The target was a thioredoxin family protein from Metamycoplasmataceae.

Target sequence: MFSLLKFKEAEEFIKNNPNNIIYLLFTTNWCGDCHMMMPICESVSYEYSNHDNISFIQVDAEEAGIFRKDSPYKVERVPTHVFIKNSKIRSIMYEYITKDIIINEIDQLRYEK

Starting antibody Fv: VH: EVQLQQSGPELVKPGASVKMSCKASGYTFTKYYMHWVKQKPGQGLEWIGFIITKFGVAKYNEKFKGKATLTSDKSSSTAYMELSSLTSKDSAVYYCARLDNGFEMKVYWGQGTTLTVSS VL: DVLMTQTPLSLPVSLGDQASISCRSSQSLQSSYGYTSLEWYLQKPGQSPKLLIYKLSDLASGVPDRFSGSGSGTDFTLKISRVEAEDLGVYYCFQRSYSPYTFGGGTKLEIK

Computed backbone of the complex, before any changes:
């Protein structure tokens, strides 16, 4: 289940949990494509509900003030999917992606040496 | 320069199917959806759906499910729409459009494809 | 579905007049942070639609500042401060906050 955090809270969580894999999702309330994507993202979060080291964070990109050119997480379009491990951005994906692509990305990060 | 070049006009009989094309140039085809819009003569615009070009996955307005099929070909940067079981109600101009969910919205439309369904 | 209702259906003007076009949505399009995802398009005869305004009031690239958008919640207005001949055509409002994405029925701006 995704936790909706303010941007500062999300950044603090990432800093304080370097051993976590973090799926960081940037959305806006007016974004119809985000509304279509959200059930898929939540379905992924339930498949990993027994993994305490995988965290699912949602941030409103307009509230955060980072929906712009040269944004710190490259939030240039919504939704933006950011995958983090060891407090570092490992991949960024935009708009609609399939459930299998999300799962594959998380599992690649889980099993990397 | 971004351009969307649509296929030429179609004259078809009721009950047939038609497949029209939208060739994109001037940008990375797989970074953007391709939307399709219907406009009947002298009437307004209806959103049909979009194809997610990167994955070949389509999303439809429920009104057009079973009528329209959206596909794409990454190698040719071309989106397609097939309309099946044609009736006179399907006579319209059909547009492809690259709509945008970016912070600075840039929108591009094809020139339209006129479909006439006539006995 | 979000129904988009435009008024008037036809708006006859003289060149140089101010014009005002209304759009109403069947449910609110406003975000919790004050942003509204409402677009306005102009379609001239024989042409594809052209984006004029996005996010309620932001002018698209190359659109002159005689165009303005405003509104809140469910009620939206496009204004043209001084109509020029190139402004004639059919105006559509468009929402894509909720699937299916929907257009208004159109308002034809034409010479008296």

All structures and outcomes described here were predicted computationally, and none was measured.

## Step 1: L:R96Q

With L:R96Q in place, the binder was predicted to fall far short of the reference, the best design so far and at this point the starting Fv. (H: and L: mark its heavy and light chains, target residues have no prefix, and each chain is numbered sequentially.) L:R96, in CDR-L3, had only grazed G32, and the variant could not be placed reliably on the target. So slight a contact did not explain the loss.

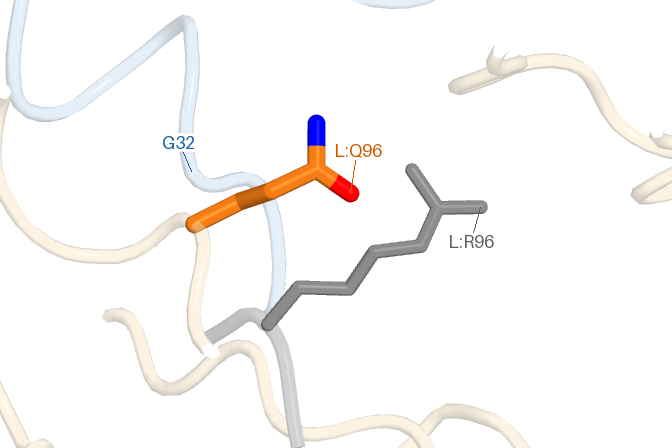
L:R96Q near G32, with the old side chain in gray, the new one in orange and the target in blue. Only one of the repeated predictions is pictured each time, with dashes for its possible hydrogen bonds; the text follows the consensus of the predictions, so the two can differ.

## Step 2: L:S31Q

The modelled interaction of the L:S31Q variant lost strength against the reference. The CDR-L1 serine had lightly touched N29, whereas the longer glutamine lay against W30 and H35. Accommodating it may have cost more than the added packing returned.

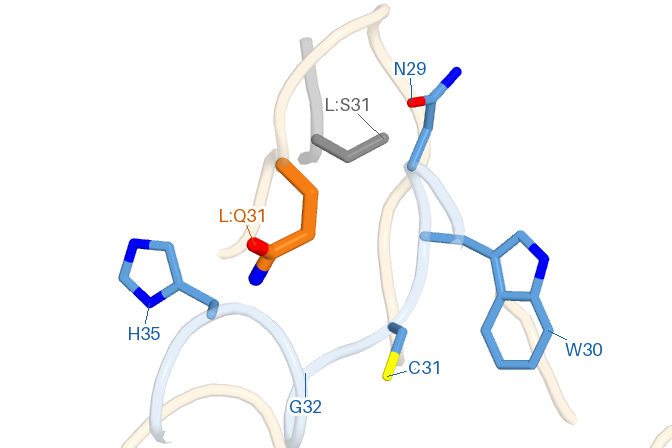
L:S31Q with N29, W30 and H35, the old binder superimposed on the new pose.

## Step 3: L:K55L

The prediction suggested that L:K55L was highly unfavorable to binding. The CDR-L2 lysine had rested against W30 in a target loop, and no dependable pose emerged with leucine. Lysine can offer an indole ring both a flexible aliphatic stem and a positive charge, which the shorter, branched leucine probably could not replace.

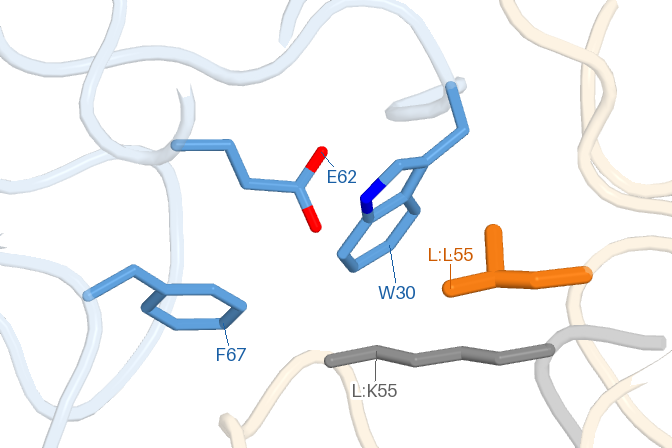
L:K55L with W30, E62 and F67.

## Step 4: H:Y33F

Predicted affinity for the H:Y33F variant went down. In CDR-H1, H:Y33 had packed against the loop residues E95 and Y96 and hydrogen-bonded to the Y96 backbone. Phenylalanine keeps the ring but lacks the hydroxyl, so loss of that bond was a plausible cause, although the variant's own contacts were uncertain.

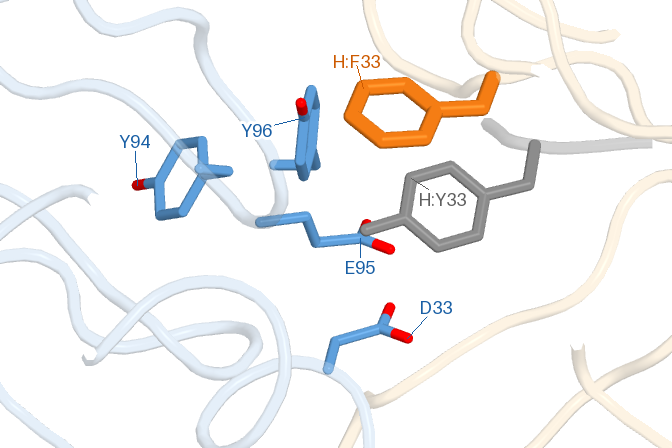
H:Y33F with D33, Y94, E95 and Y96.

## Step 5: H:F103E

With H:F103E, the computed affinity for the target fell sharply. This CDR-H3 phenylalanine had lain across F67, R68, K69 and E76, with a main-chain hydrogen bond to the E76 backbone. The variant had no trustworthy pose, but glutamate presumably gave up the aromatic packing and may have brought a like charge close to E76.

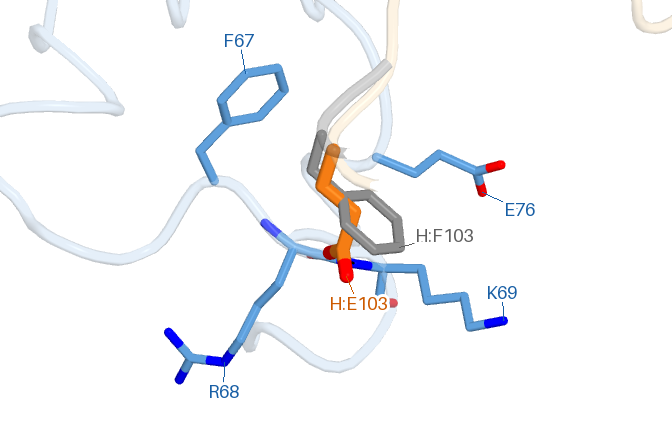
H:F103E with F67, R68, K69 and E76.

## Step 6: H:F103P and L:S97F

With H:F103P and L:S97F in place, the binder was predicted to underperform the reference. Proline removed both the ring that had met F67 and the backbone NH at a position bonded to E76. In CDR-L3, phenylalanine added bulk where serine had just reached G32 and H35. The new geometry was unresolved, and neither mutation could be blamed alone.

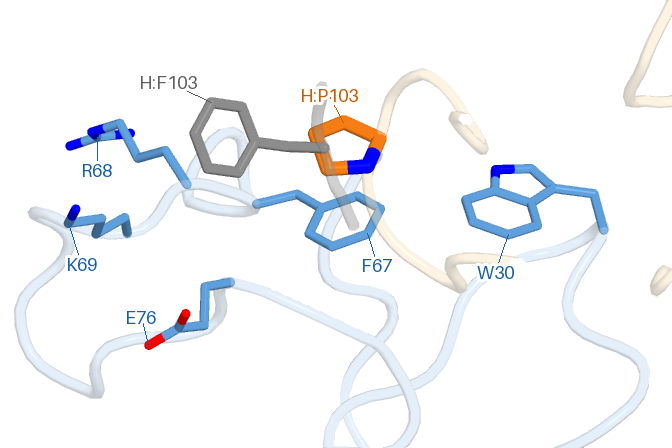
H:F103P with W30, F67, R68, K69 and E76.

## Step 7: H:Y33W and L:S32T

The variant carrying H:Y33W and L:S32T lost much predicted binding strength against the reference. Tryptophan replaced the tyrosine bonded to the Y96 backbone, while threonine added a methyl group to a CDR-L1 serine in marginal contact with N29. The complex was not modelled with confidence, and this step alone could not separate the two effects.

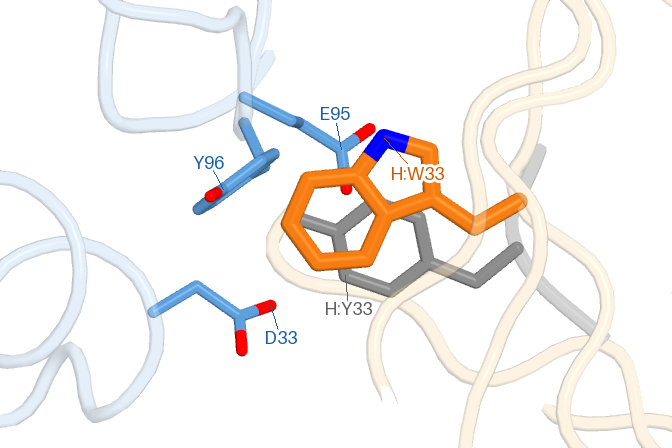
H:Y33W in the double mutant, with D33, E95 and Y96.

## Step 8: H:Y33W

Placed alone in the reference, H:Y33W was computed to be unfavorable to binding. Its contacts could not be established, but the larger indole probably could not reproduce the tyrosine's hydrogen bond to Y96. The loss was smaller than in step 7, suggesting that L:S32T had added a cost there.

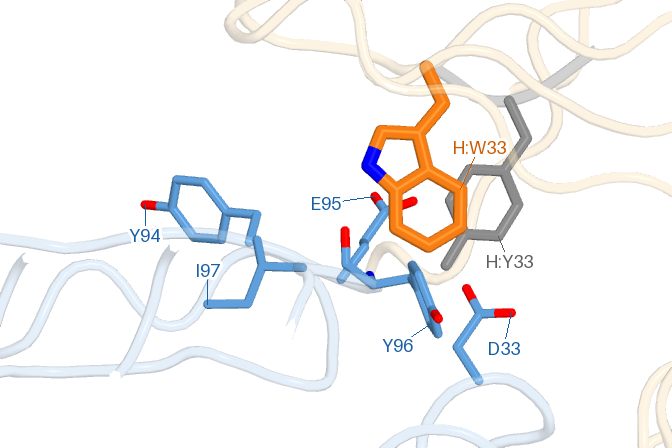
H:Y33W with D33, Y94, E95, Y96 and I97.

## Step 9: H:Y33W and H:F103L

Predicted affinity for the variant combining H:Y33W and H:F103L went down steeply. No reliable pose showed what became of the contacts around Y96 and F67. Because H:Y33W alone had cost less, H:F103L probably contributed. Leucine is hydrophobic but lacks a broad, flat face, which the patch around F67 may favor.

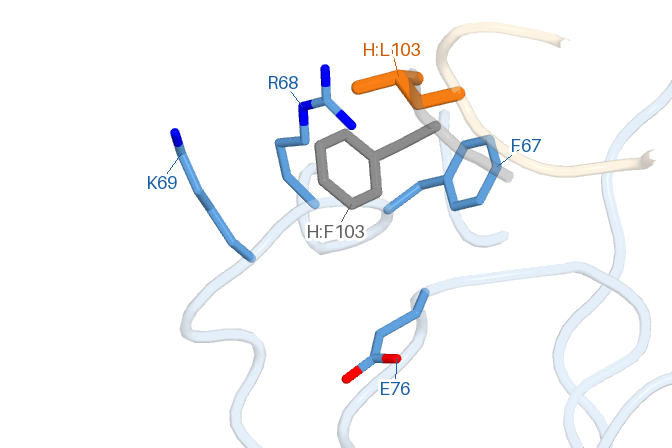
H:F103L with F67, R68, K69 and E76.

## Step 10: H:F50N

With H:F50N, the binder's expected affinity fell markedly. The CDR-H2 phenylalanine had packed against M36 in a target helix, and the variant's placement was uncertain. Methionine sits well against aromatic rings, and a small polar amide was probably a poor substitute.

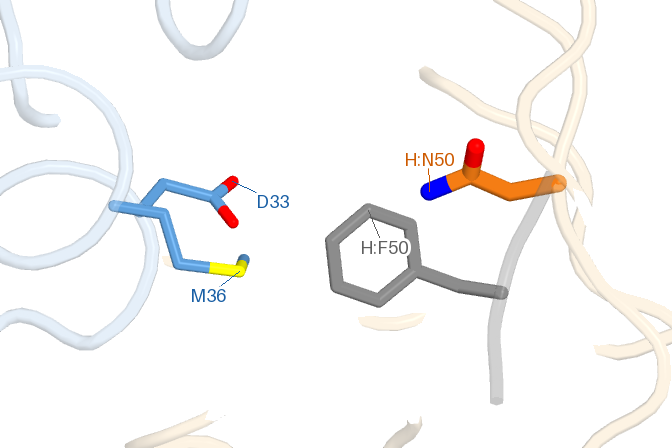
H:F50N with D33 and M36.

## Step 11: H:N101V and H:G102Q

With H:N101V and H:G102Q in CDR-H3, the modelled binder performed far below the reference. H:N101 had hydrogen-bonded to D33 and E95 and paired its backbone with that of V78, while H:G102 had skimmed F67, E76 and R77. Valine cannot form side-chain hydrogen bonds, and glutamine may have crowded or stiffened the loop. Without a credible pose or single mutants, either explanation remained possible.

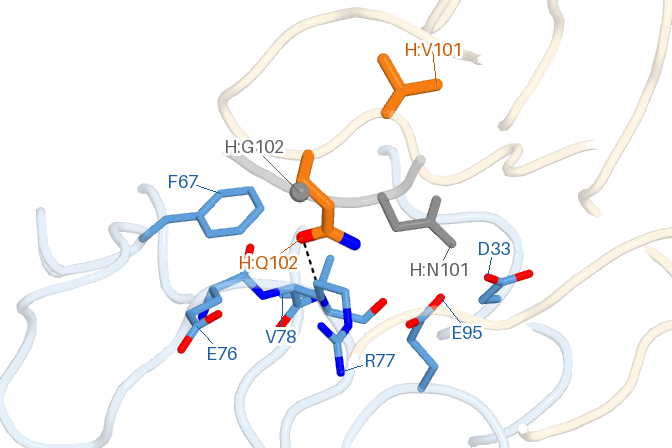
H:N101V and H:G102Q with D33, F67, E76, R77, V78 and E95.

## Step 12: H:K54R

The predicted interaction of the H:K54R variant gained strength over the reference, and the mutation was carried forward. The CDR-H2 lysine had made no consistent target contact, whereas arginine just reached the strand residues I92 and M93. Its greater length and additional hydrogen-bond donors may suit exposed backbone there, though the contact was slight.

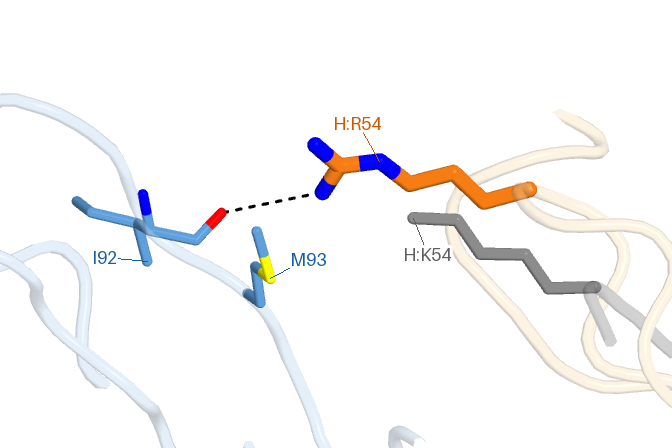
H:K54R with I92 and M93.

## Step 13: H:Y32D

Introduced into the new reference, H:Y32D was predicted to be strongly unfavorable to binding. The CDR-H1 tyrosine had leaned against R77 in a target loop. Although aspartate offered a complementary charge, no convincing complex resulted. R77 may be better served by a broad aromatic face than by a short carboxylate that is costly to desolvate.

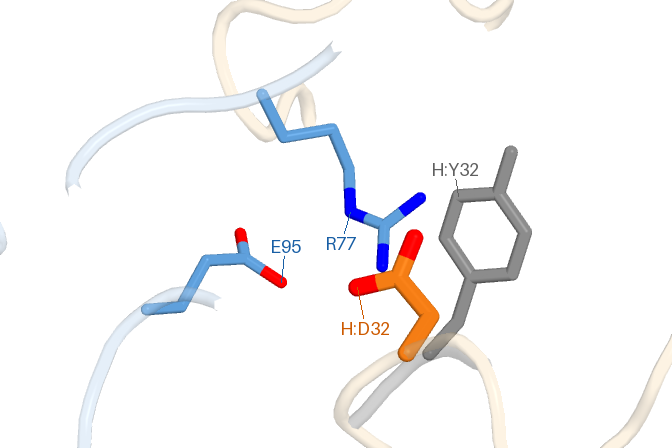
H:Y32D with R77 and E95, the variant superimposed on the earlier design's pose.

## Step 14: L:S97T

Predicted affinity for the L:S97T variant went up, and the mutation joined H:K54R in the reference. Like serine, threonine made only glancing contact with G32 and H35, but L:Y33 in CDR-L1 now packed against H35. The extra methyl group may therefore have acted indirectly, by adjusting the neighboring light-chain loops.

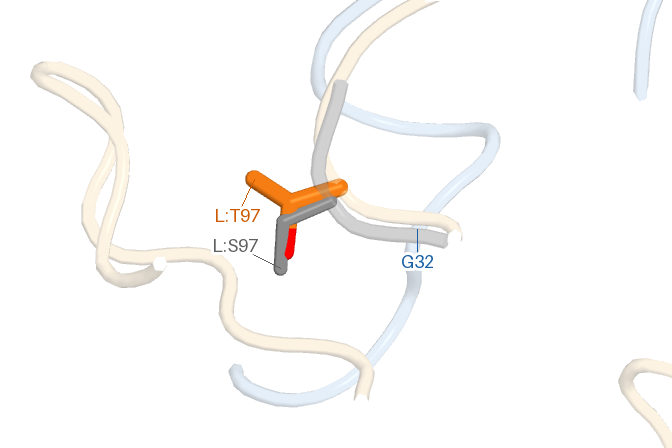
L:S97T with G32.

## Step 15: H:F50V

With H:F50V, the computed affinity dropped far below that of the reference. H:F50 by now lay against both M36 and Y96, whereas valine kept no persistent contact with the target. Together with step 10, this suggested that the position needed the reach of the ring, and that hydrophobicity alone was insufficient.

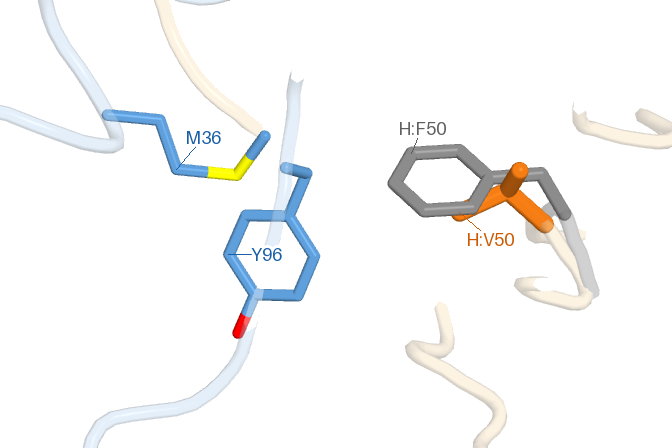
H:F50V with M36 and Y96.

## Step 16: H:Y33N and L:T36S

With H:Y33N and L:T36S in place, the binder was predicted to outbind the reference by a wide margin, and both were kept. Asparagine gave up the tyrosine's packing against E95 and Y96 and a hydrogen bond it had by then formed to D33. It retained the bond to the Y96 backbone and added one from its own backbone to E95. In CDR-L1, L:S36 preserved the threonine's backbone pairing with N29. Elsewhere, L:Y33 gained packing and a hydrogen bond with E42, while H:N101 lost its bond to E95.

Alongside the phenylalanine and tryptophan results, this suggested that a well-placed polar group mattered more than a ring at H:33. Neither mutation was tested alone, however, so the gain belonged to the pair.

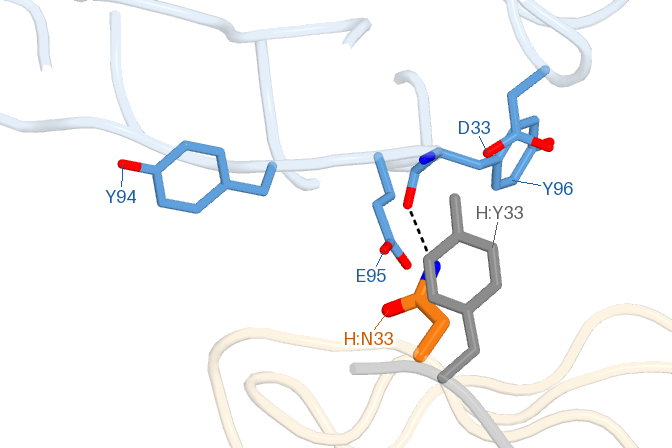
H:Y33N with D33, Y94, E95 and Y96.

## Resulting design

The best design carried H:Y33N, H:K54R, L:T36S and L:S97T. It was predicted to bind far better than the starting Fv, and its interface was modelled with confidence.

Final sequence: VH: EVQLQQSGPELVKPGASVKMSCKASGYTFTKYNMHWVKQKPGQGLEWIGFIITRFGVAKYNEKFKGKATLTSDKSSSTAYMELSSLTSKDSAVYYCARLDNGFEMKVYWGQGTTLTVSS VL: DVLMTQTPLSLPVSLGDQASISCRSSQSLQSSYGYSSLEWYLQKPGQSPKLLIYKLSDLASGVPDRFSGSGSGTDFTLKISRVEAEDLGVYYCFQRTYSPYTFGGGTKLEIK

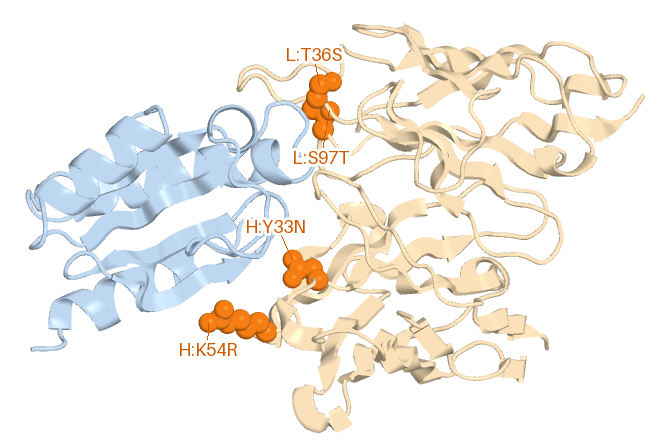
The final complex, with the target in pale blue, the binder in pale orange and the side chains that differ from the start as orange spheres.

## What the predictions favored

In the heavy chain, the predictions favored aromatic side chains at H:32 against R77, at H:50 against M36 and Y96, and at H:103 against F67. Polar residues complemented them: H:N33 bonded to the Y96 backbone, H:R54 to the I92 backbone, and H:N101 to D33 and the backbones of G32 and V78.

In the light chain, they favored long basic side chains at L:55, against W30, and at L:96, against G32. The best design had small hydroxyl-bearing residues at L:31, L:32, L:36 and L:97, though only L:31 and L:97 were tested singly. L:Y33 and L:Y35 covered the target surface around M38, and L:Y101 engaged D33 and M36, but these tyrosines were never varied.

The predictions argued against shortening H:F50, placing acids at H:32 or H:103, neutralizing L:K55 or L:R96, lengthening L:S31, or replacing H:N101 and H:G102 together. At H:33, they disfavored rings lacking a hydroxyl and favored a side chain able to hydrogen-bond to the target backbone.